Side-chain choices in a minibinder for PAP11

A tryptophan on a loop marks the binding site on Arabidopsis thaliana PAP11, the probable plastid-lipid-associated protein 11 of chloroplasts. The site also includes hydrophobic strand residues and a helical stretch where phenylalanines mix with charged side chains. The binder is a 95-residue miniprotein. All structures and outcomes here are computational predictions, not measurements.

Target sequence: CSIFANPAQRAKRKLLELISEEDRGLRTQKDPKKRDEIVNAIESMTVIGRSSITTDDSLSATWRLLWTTEKEQLFIIEKAGLFGTTAGDVLQVIDVNKRILNNVITFPPDGVFFVRSDIDIASPQRVNFRFNSAVLRGKNWELPLPPFGKGWFENVYMDGEIRVAKDIRGDYLIVDRAPYNWTESFV

Starting binder: SPETYLEQAKELLREAKELARQAVEEDRAGNYQEALLLYFQAIWKLFRALWELELALEQETDPSRREQLERLIKELEDKIREYLERARQLEEKLS

Here is the predicted structure of the unmutated complex.
């Protein structure tokens, strides 16, 4: 047996196994039973993470999308083929000290769509955000786009590897820490 | 409602066609960078219109209207491909 297989680690492993073949959520959209299983596993993580502070400096990272229910993001990922490409890593880049969040969708080899947001910490687990600009960028060009929206999300569980969040619209997000840092000047 | 999404998609489509018309003018004038950006603005409007039509389709229950929405979605995708082809040609001229 594993000396590290405590109840919290088992719940985390179950969640990660449940989402591993869901194509970041595209397959889940077609399978309500699977969605319910994942949501139940998220509730287990919520209990484990209750009362933790998930908005401290450790929230500052480049986060990669593992799974979501957010339909607009999934639509963009699904329709990347229309543009002759695939959606690469989908990211949330957070810097708590600078109060910024960039939502990023990469389209290899040179494309990126990203939305800049201002954030503020509303509670130990809740982050408010307001979109302030959006950009579509190719190899040698950049197109500013109108921004849209504001809201909040709550990080109901966070550790050195993953973060699980719920948002104002009732959508879920599961991300992991990328082994790289993304900046808009790099792309 | 499906009607609201369809109205929004139609307006976005009109805006996209005007942007594409402007892109053609800039292309003919040799202003390839401006033409390129105008085509991508048009493509973005078409993509937003496509999202509105998908929302309309999700709420529409009448089989005939669903079929009409699916045809419009396909037409929009074809137009996106058309503008993308031209934009990529311009990108190569600029590289």
């Amino acid at each position: 047996c594993s000396i590290f297989a405590n109840p919290a680690q088992r719940a985390k492993r179950k969640l990660l196994e449940l989402i591993s073949e869901e194509d970041r959520g595209l397959r889940t959209q077609k399978d309500p039973k699977k969605r319910d299983e994942i949501v139940n596993a998220i509730e287990s993580m919520t209990v484990i993470g209750r009362s933790s502070i998930t908005t401290d400096d450790s929230l500052s990272a480049t986060w990669r999308l593992l799974w979501t229910t957010e339909k607009e993001q999934l639509f963009i990922i699904e329709k990347a083929g229309l543009f002759g490409t695939t959606a690469g890593d989908v990211l949330q880049v957070i810097d708590v000290n600078k109060r910024i969040l960039n939502n990023v969708i990469t389209f290899p080899p040179d494309g990126v769509f990203f939305v800049r947001s201002d954030i503020d910490i509303a509670s130990p687990q809740r982050v408010n955000f307001r979109f302030n600009s959006a950009v579509l960028r190719g190899k040698n060009w950049e197109l500013p786009l109108p921004p849209f929206g504001k809201g909040w999300f709550e990080n109901v569980y966070m550790d050195g590897e993953i973060r699980v969040a719920k948002d104002i619209r009732g959508d879920y997000l599961i991300v992991d820490r990328a082994p790289y840092n993304w900046t808009e000047s790099f792309v | 409602s499906p009607e609201t999404y369809l109205e929004q998609a139609k307006e976005l489509l009109r805006e996209a066609k005007e942007l594409a018309r402007q892109a053609v003018e800039e292309d003919r004038a040799g202003n390839y960078q401006e033409a390129l950006l105008l085509y991508f603005q048009a493509i973005w409007k078409l993509f937003r219109a496509l999202w509105e039509l998908e929302l309309a389709l999700e709420q529409e229950t009448d089989p005939s209207r669903r079929e009409q929405l699916e045809r419009l979605i396909k037409e929009l995708e074809d137009k996106i491909r058309e503008y993308l082809e031209r934009a990529r040609q311009l990108e190569e001229k600029l590289s």

Binder helix 2 runs from target W141, past the strands, to target F75 and K71. Helix 3 lies against target L82 and F83 and also reaches W141. Each step mutates the running best, which at first is the starting binder.

1. Would W to F at position 51, with E to Y at position 91, help or hurt the predicted interaction? Neither, really, so the starting binder stays. The smaller ring on helix 2 still meets target K71, E72 and F75. On helix 3, Y91 hydrogen-bonds to target N140 where the glutamate bonded to W141. Binder L37 also loses target W141, and binder R88 loses its bond to the target F83 backbone. Gains and losses may cancel.

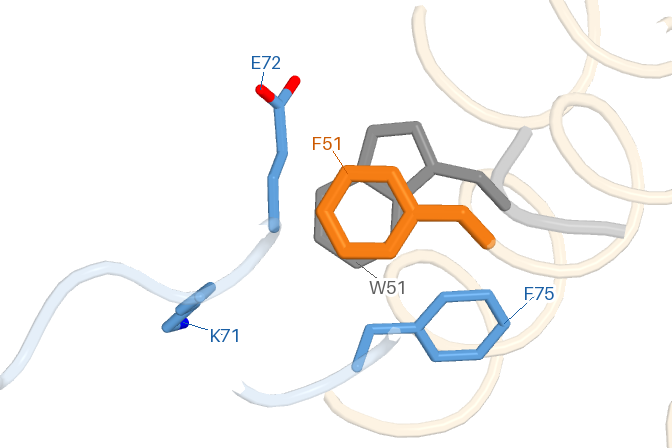
W to F at position 51, with the old side chain gray, the new one orange, and target K71, E72 and F75 blue. Here and below, any dashes link polar atoms that lie close in one sampled model; a bond that most other predictions lack is treated as absent in the text.

2. Is a variant with W to F at position 51 and R to W at position 81 likely to gain or lose affinity? Likely neither, and it is set aside. F51 keeps the tryptophan's partners, while W81 on helix 3 rests against target L82 as the arginine did. Neither ring finds anything new.

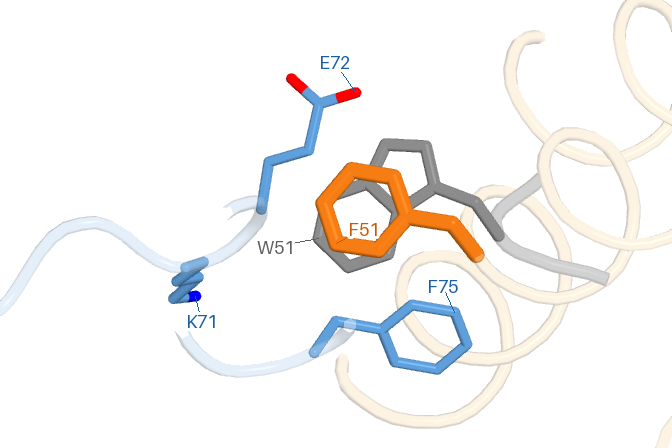
W to F at position 51, beside target K71, E72 and F75.

3. Does E to L at position 54 weaken or strengthen the modelled association? It weakens it greatly and is dropped. Both side chains touch target F75 from helix 2, but binder F47 trades target I76 for L82 amid other shifts. Leucine may suit the ring, yet it removes a negative charge near target K79, a plausible cost that the contacts alone do not establish.

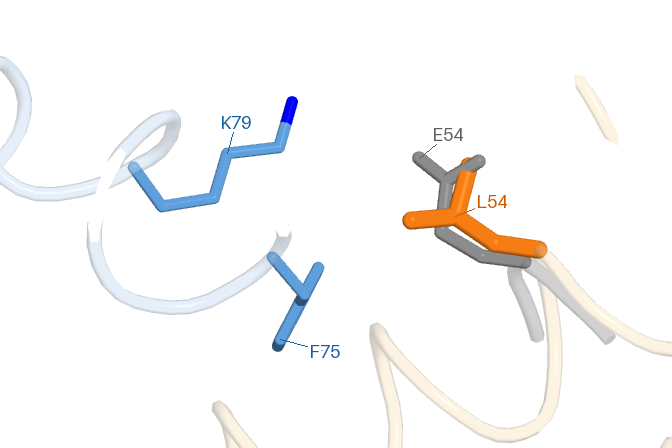
E to L at position 54, with target F75 and K79.

4. Would F to L at position 40 help or hurt the predicted interaction? It helps, giving a new running best. Leucine on helix 2 lies against target W141, as the phenylalanine did. Binder L37 and E91 stop nestling against that ring, but farther along, binder L50 reaches target K79 and binder E54 forms a salt bridge with it. The benefit may come from the helix settling differently.

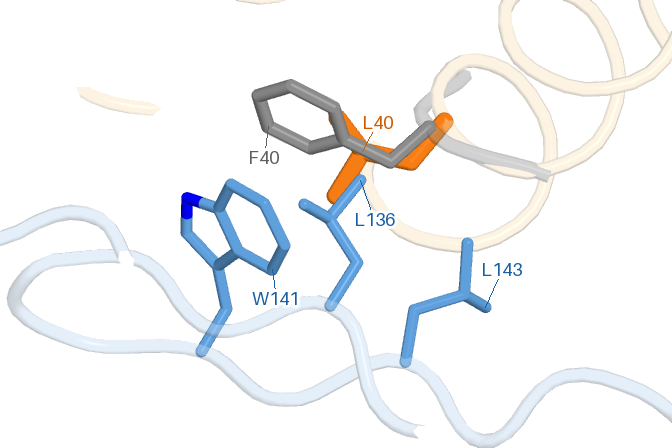
F to L at position 40, near target L136, W141 and L143.

5. Is the variant with I to Y at position 43 likely to gain or lose affinity? Likely to lose a great deal, so isoleucine stays. It sits on helix 2 against target F83. Tyrosine touches both L82 and F83 of the target and hydrogen-bonds to their backbone. However, binder E54 loses target F75 and K79, and binder E77 loses target L82. The bulkier residue seems to make its own contacts at its neighbours' expense.

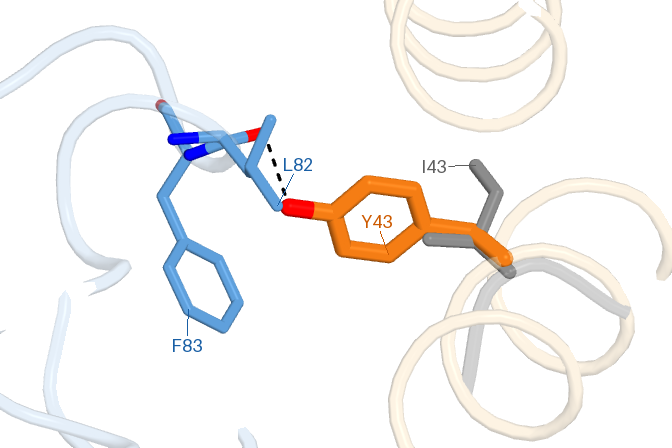
I to Y at position 43, beside target L82 and F83.

6. Does W to F at position 51, alone, weaken or strengthen the modelled association? It strengthens it, and F51 joins L40 in the running best. Its target partners remain K71, E72 and F75, so the contacts do not explain the gain. The smaller ring may fit more comfortably. In steps 1 and 2, the accompanying mutations or the presence of binder F40 could have masked this.

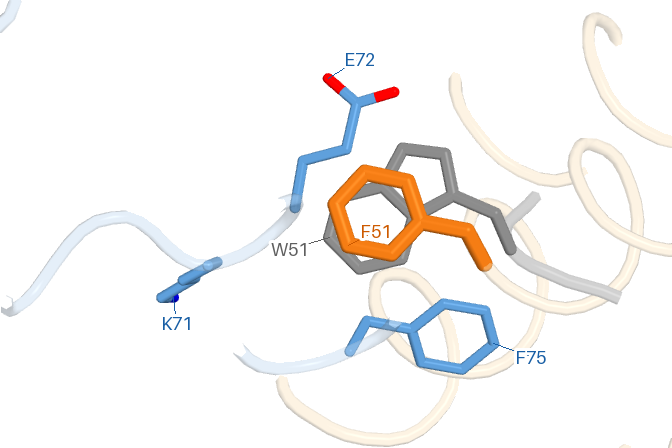
W to F at position 51, facing target K71, E72 and F75.

7. Would F to N at position 51, with L to M at position 84, help or hurt the predicted interaction? It hurts, and both are discarded. Asparagine keeps target F75 but loses K71 and E72. On helix 3, methionine touches target F83 as leucine did, though binder I80 loses that ring. A small polar residue probably covers the target helix poorly, but either mutation could be responsible.

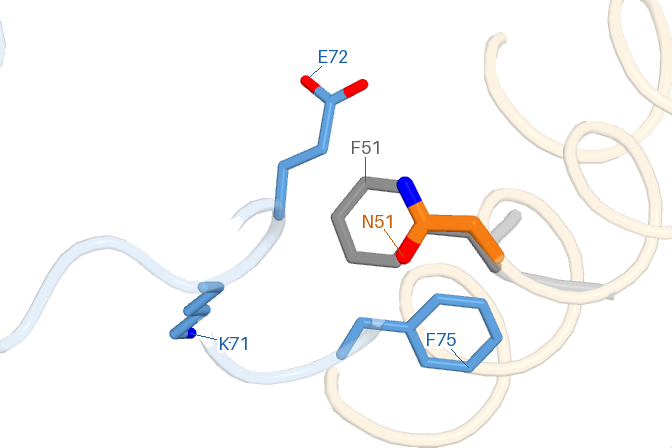
F to N at position 51, with target K71, E72 and F75.

8. Is a variant with L to F at position 40 and A to L at position 87 likely to gain or lose affinity? Likely to lose it, so the running best stands. F40 keeps target W141 and adds L143, while position 87 on helix 3 makes no lasting target contact with either side chain. The loss is consistent with undoing step 4, although the larger residue at 87 might also disturb the binder's own packing.

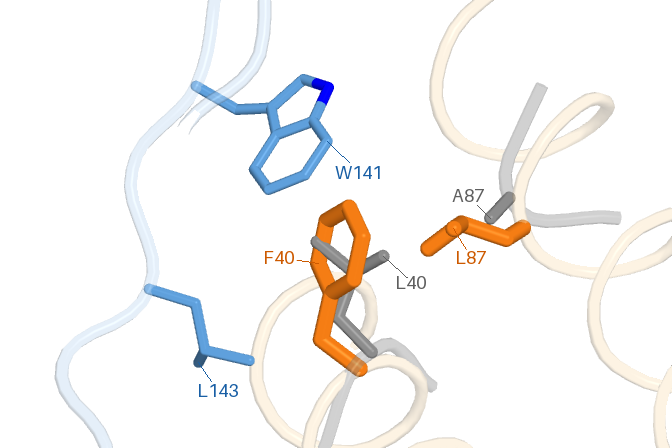
L to F at position 40 and A to L at position 87, with target W141 and L143.

9. Does L to M at position 36, with L to F at position 40, weaken or strengthen the modelled association? It does neither, and the pair is not kept. On helix 2, L36 only grazes target W141, whereas methionine settles against it. Position 40 keeps that ring and binder L37 regains it. Fuller coverage of the tryptophan may offset a cost of restoring phenylalanine.

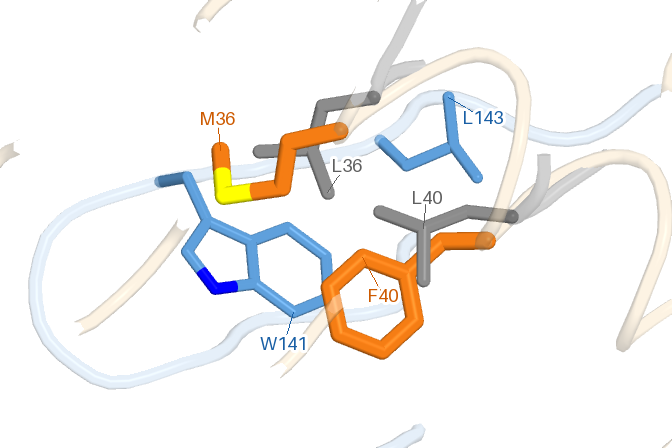
L to M at position 36 and L to F at position 40, with target W141 and L143.

10. Would L to F at position 40, W to Y at position 44, R to W at position 48 and L to E at position 55 together help or hurt the predicted interaction? They help, and all four helix 2 mutations enter the running best. F40 retains target W141, and Y44 retains target F113 and L145. W48 lies against target E72 and I76, where arginine had no stable partner. E55 forms a salt bridge with target K71, which leucine only brushed. Binder L37 also gains target L143, although binder E54 comes near the like-charged target E78. The new contacts at 48 and 55 are plausible contributors, but no mutation is isolated.

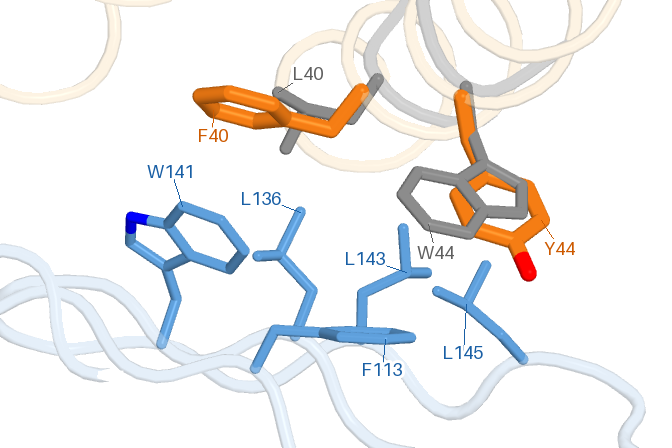
W to Y at position 44 and L to F at position 40, among target F113, L136, W141, L143 and L145.

11. Is a variant with Y to W at position 44, W to R at position 48 and E to W at position 55 likely to gain or lose affinity? Likely to lose heavily, and it is dropped. Position 44 keeps its strand partners, but R48 gives up target E72 and I76. W55 touches target K71 without being able to pair with its charge, and binder L37 loses target L143. These losses may add up.

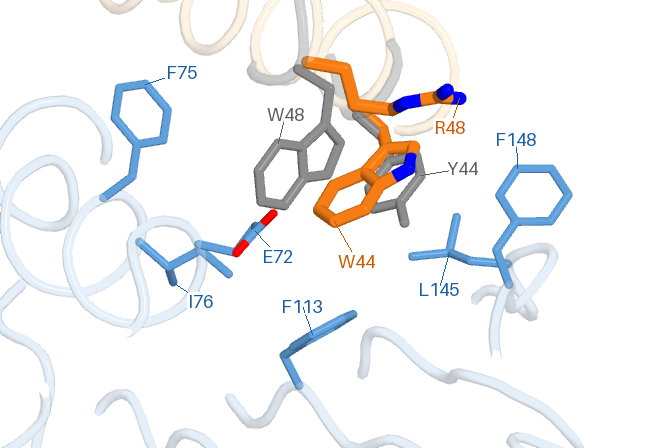
Y to W at position 44 and W to R at position 48, with target residues including E72, I76, F113 and L145.

12. Does K to E at position 45, with R to Y at position 88, weaken or strengthen the modelled association? Neither, so nothing is carried forward. Position 45 on helix 2 has no persistent target partner with either charge. On helix 3, tyrosine preserves arginine's hydrogen bond to the target F83 backbone. Binder E91 comes to rest against target K139, while binder Q41 and I80 lose target L143 and F83 respectively, apparently an even trade.

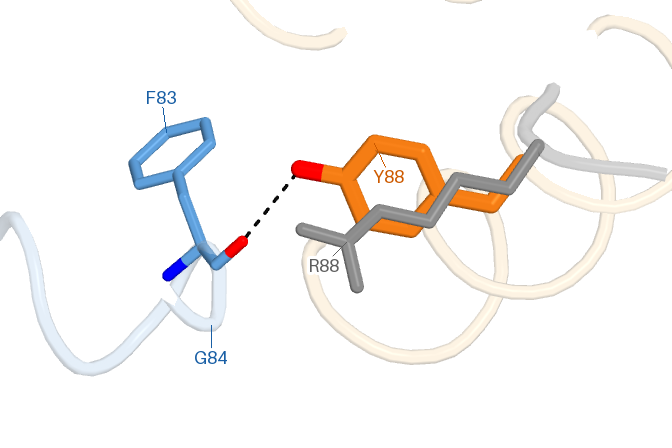
R to Y at position 88, beside target F83 and G84.

13. Would Y to W at position 44, W to M at position 48 and E to L at position 55 help or hurt the predicted interaction? They hurt and are discarded. W44 still meets target F113 and L145, but methionine fails to replace the ring against target E72 and I76. Leucine reduces the salt bridge with target K71 to a glancing touch. Binder E54 no longer sits close to target E78, but any relief from repulsion seems insufficient.

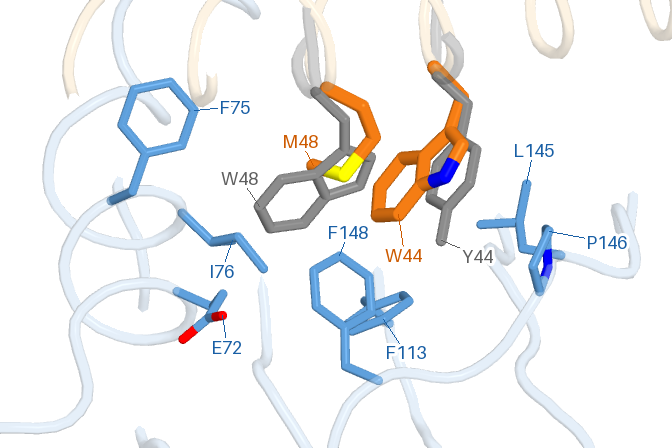
Y to W at position 44 and W to M at position 48, with target residues including E72, I76, F113 and L145.

14. Is the variant with only R to Y at position 88 likely to gain or lose affinity? Likely neither; affinity probably holds, and arginine stays. The bond to the target F83 backbone survives. Binder E91 leans on target K139 and binder E92 forms a salt bridge with it, while binder I80 loses target F83. Either hydrogen-bond donor appears adequate, and comparison with step 12 suggests that the charge at 45 matters little.

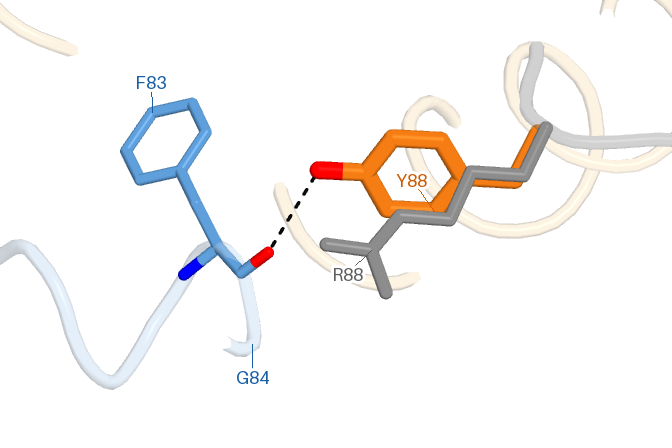
R to Y at position 88, with target F83 and G84.

The best design overall comes from step 10 and is predicted to bind far better than the start. It carries Y44, W48, F51 and E55, with position 40 back at its original phenylalanine.

Final binder: SPETYLEQAKELLREAKELARQAVEEDRAGNYQEALLLYFQAIYKLFWALFELEEALEQETDPSRREQLERLIKELEDKIREYLERARQLEEKLS

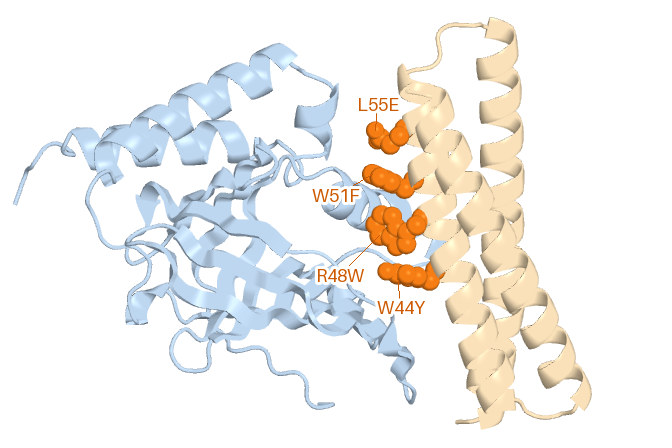
The final complex, with the target pale blue, the binder pale orange and the side chains that differ from the start as orange spheres.

The predictions favor a binder with an aromatic face on helix 2: Y44 against target F113 and L145, and F47, W48 and F51 along the target helix around F75 and I76. They also favor acidic partners for the target's lysines, with binder E55 and E58 at K71, and binder E54 and E77 at K79. F51 has support as a single mutation, whereas Y44, W48 and E55 are supported only as a group.

Target W141 is best met by hydrophobic residues at binder positions 36 and 40. Leucine beats phenylalanine at 40 in the one direct comparison, but is untested in the final design. Target F83 is served by aliphatic residues at binder positions 43, 80 and 84, with a donor at 88 for its backbone. The predictions argue against tyrosine at 43, leucine at 54, and giving up Y44, W48 and E55 together. Less certainly, they also disfavor a small polar residue at 51.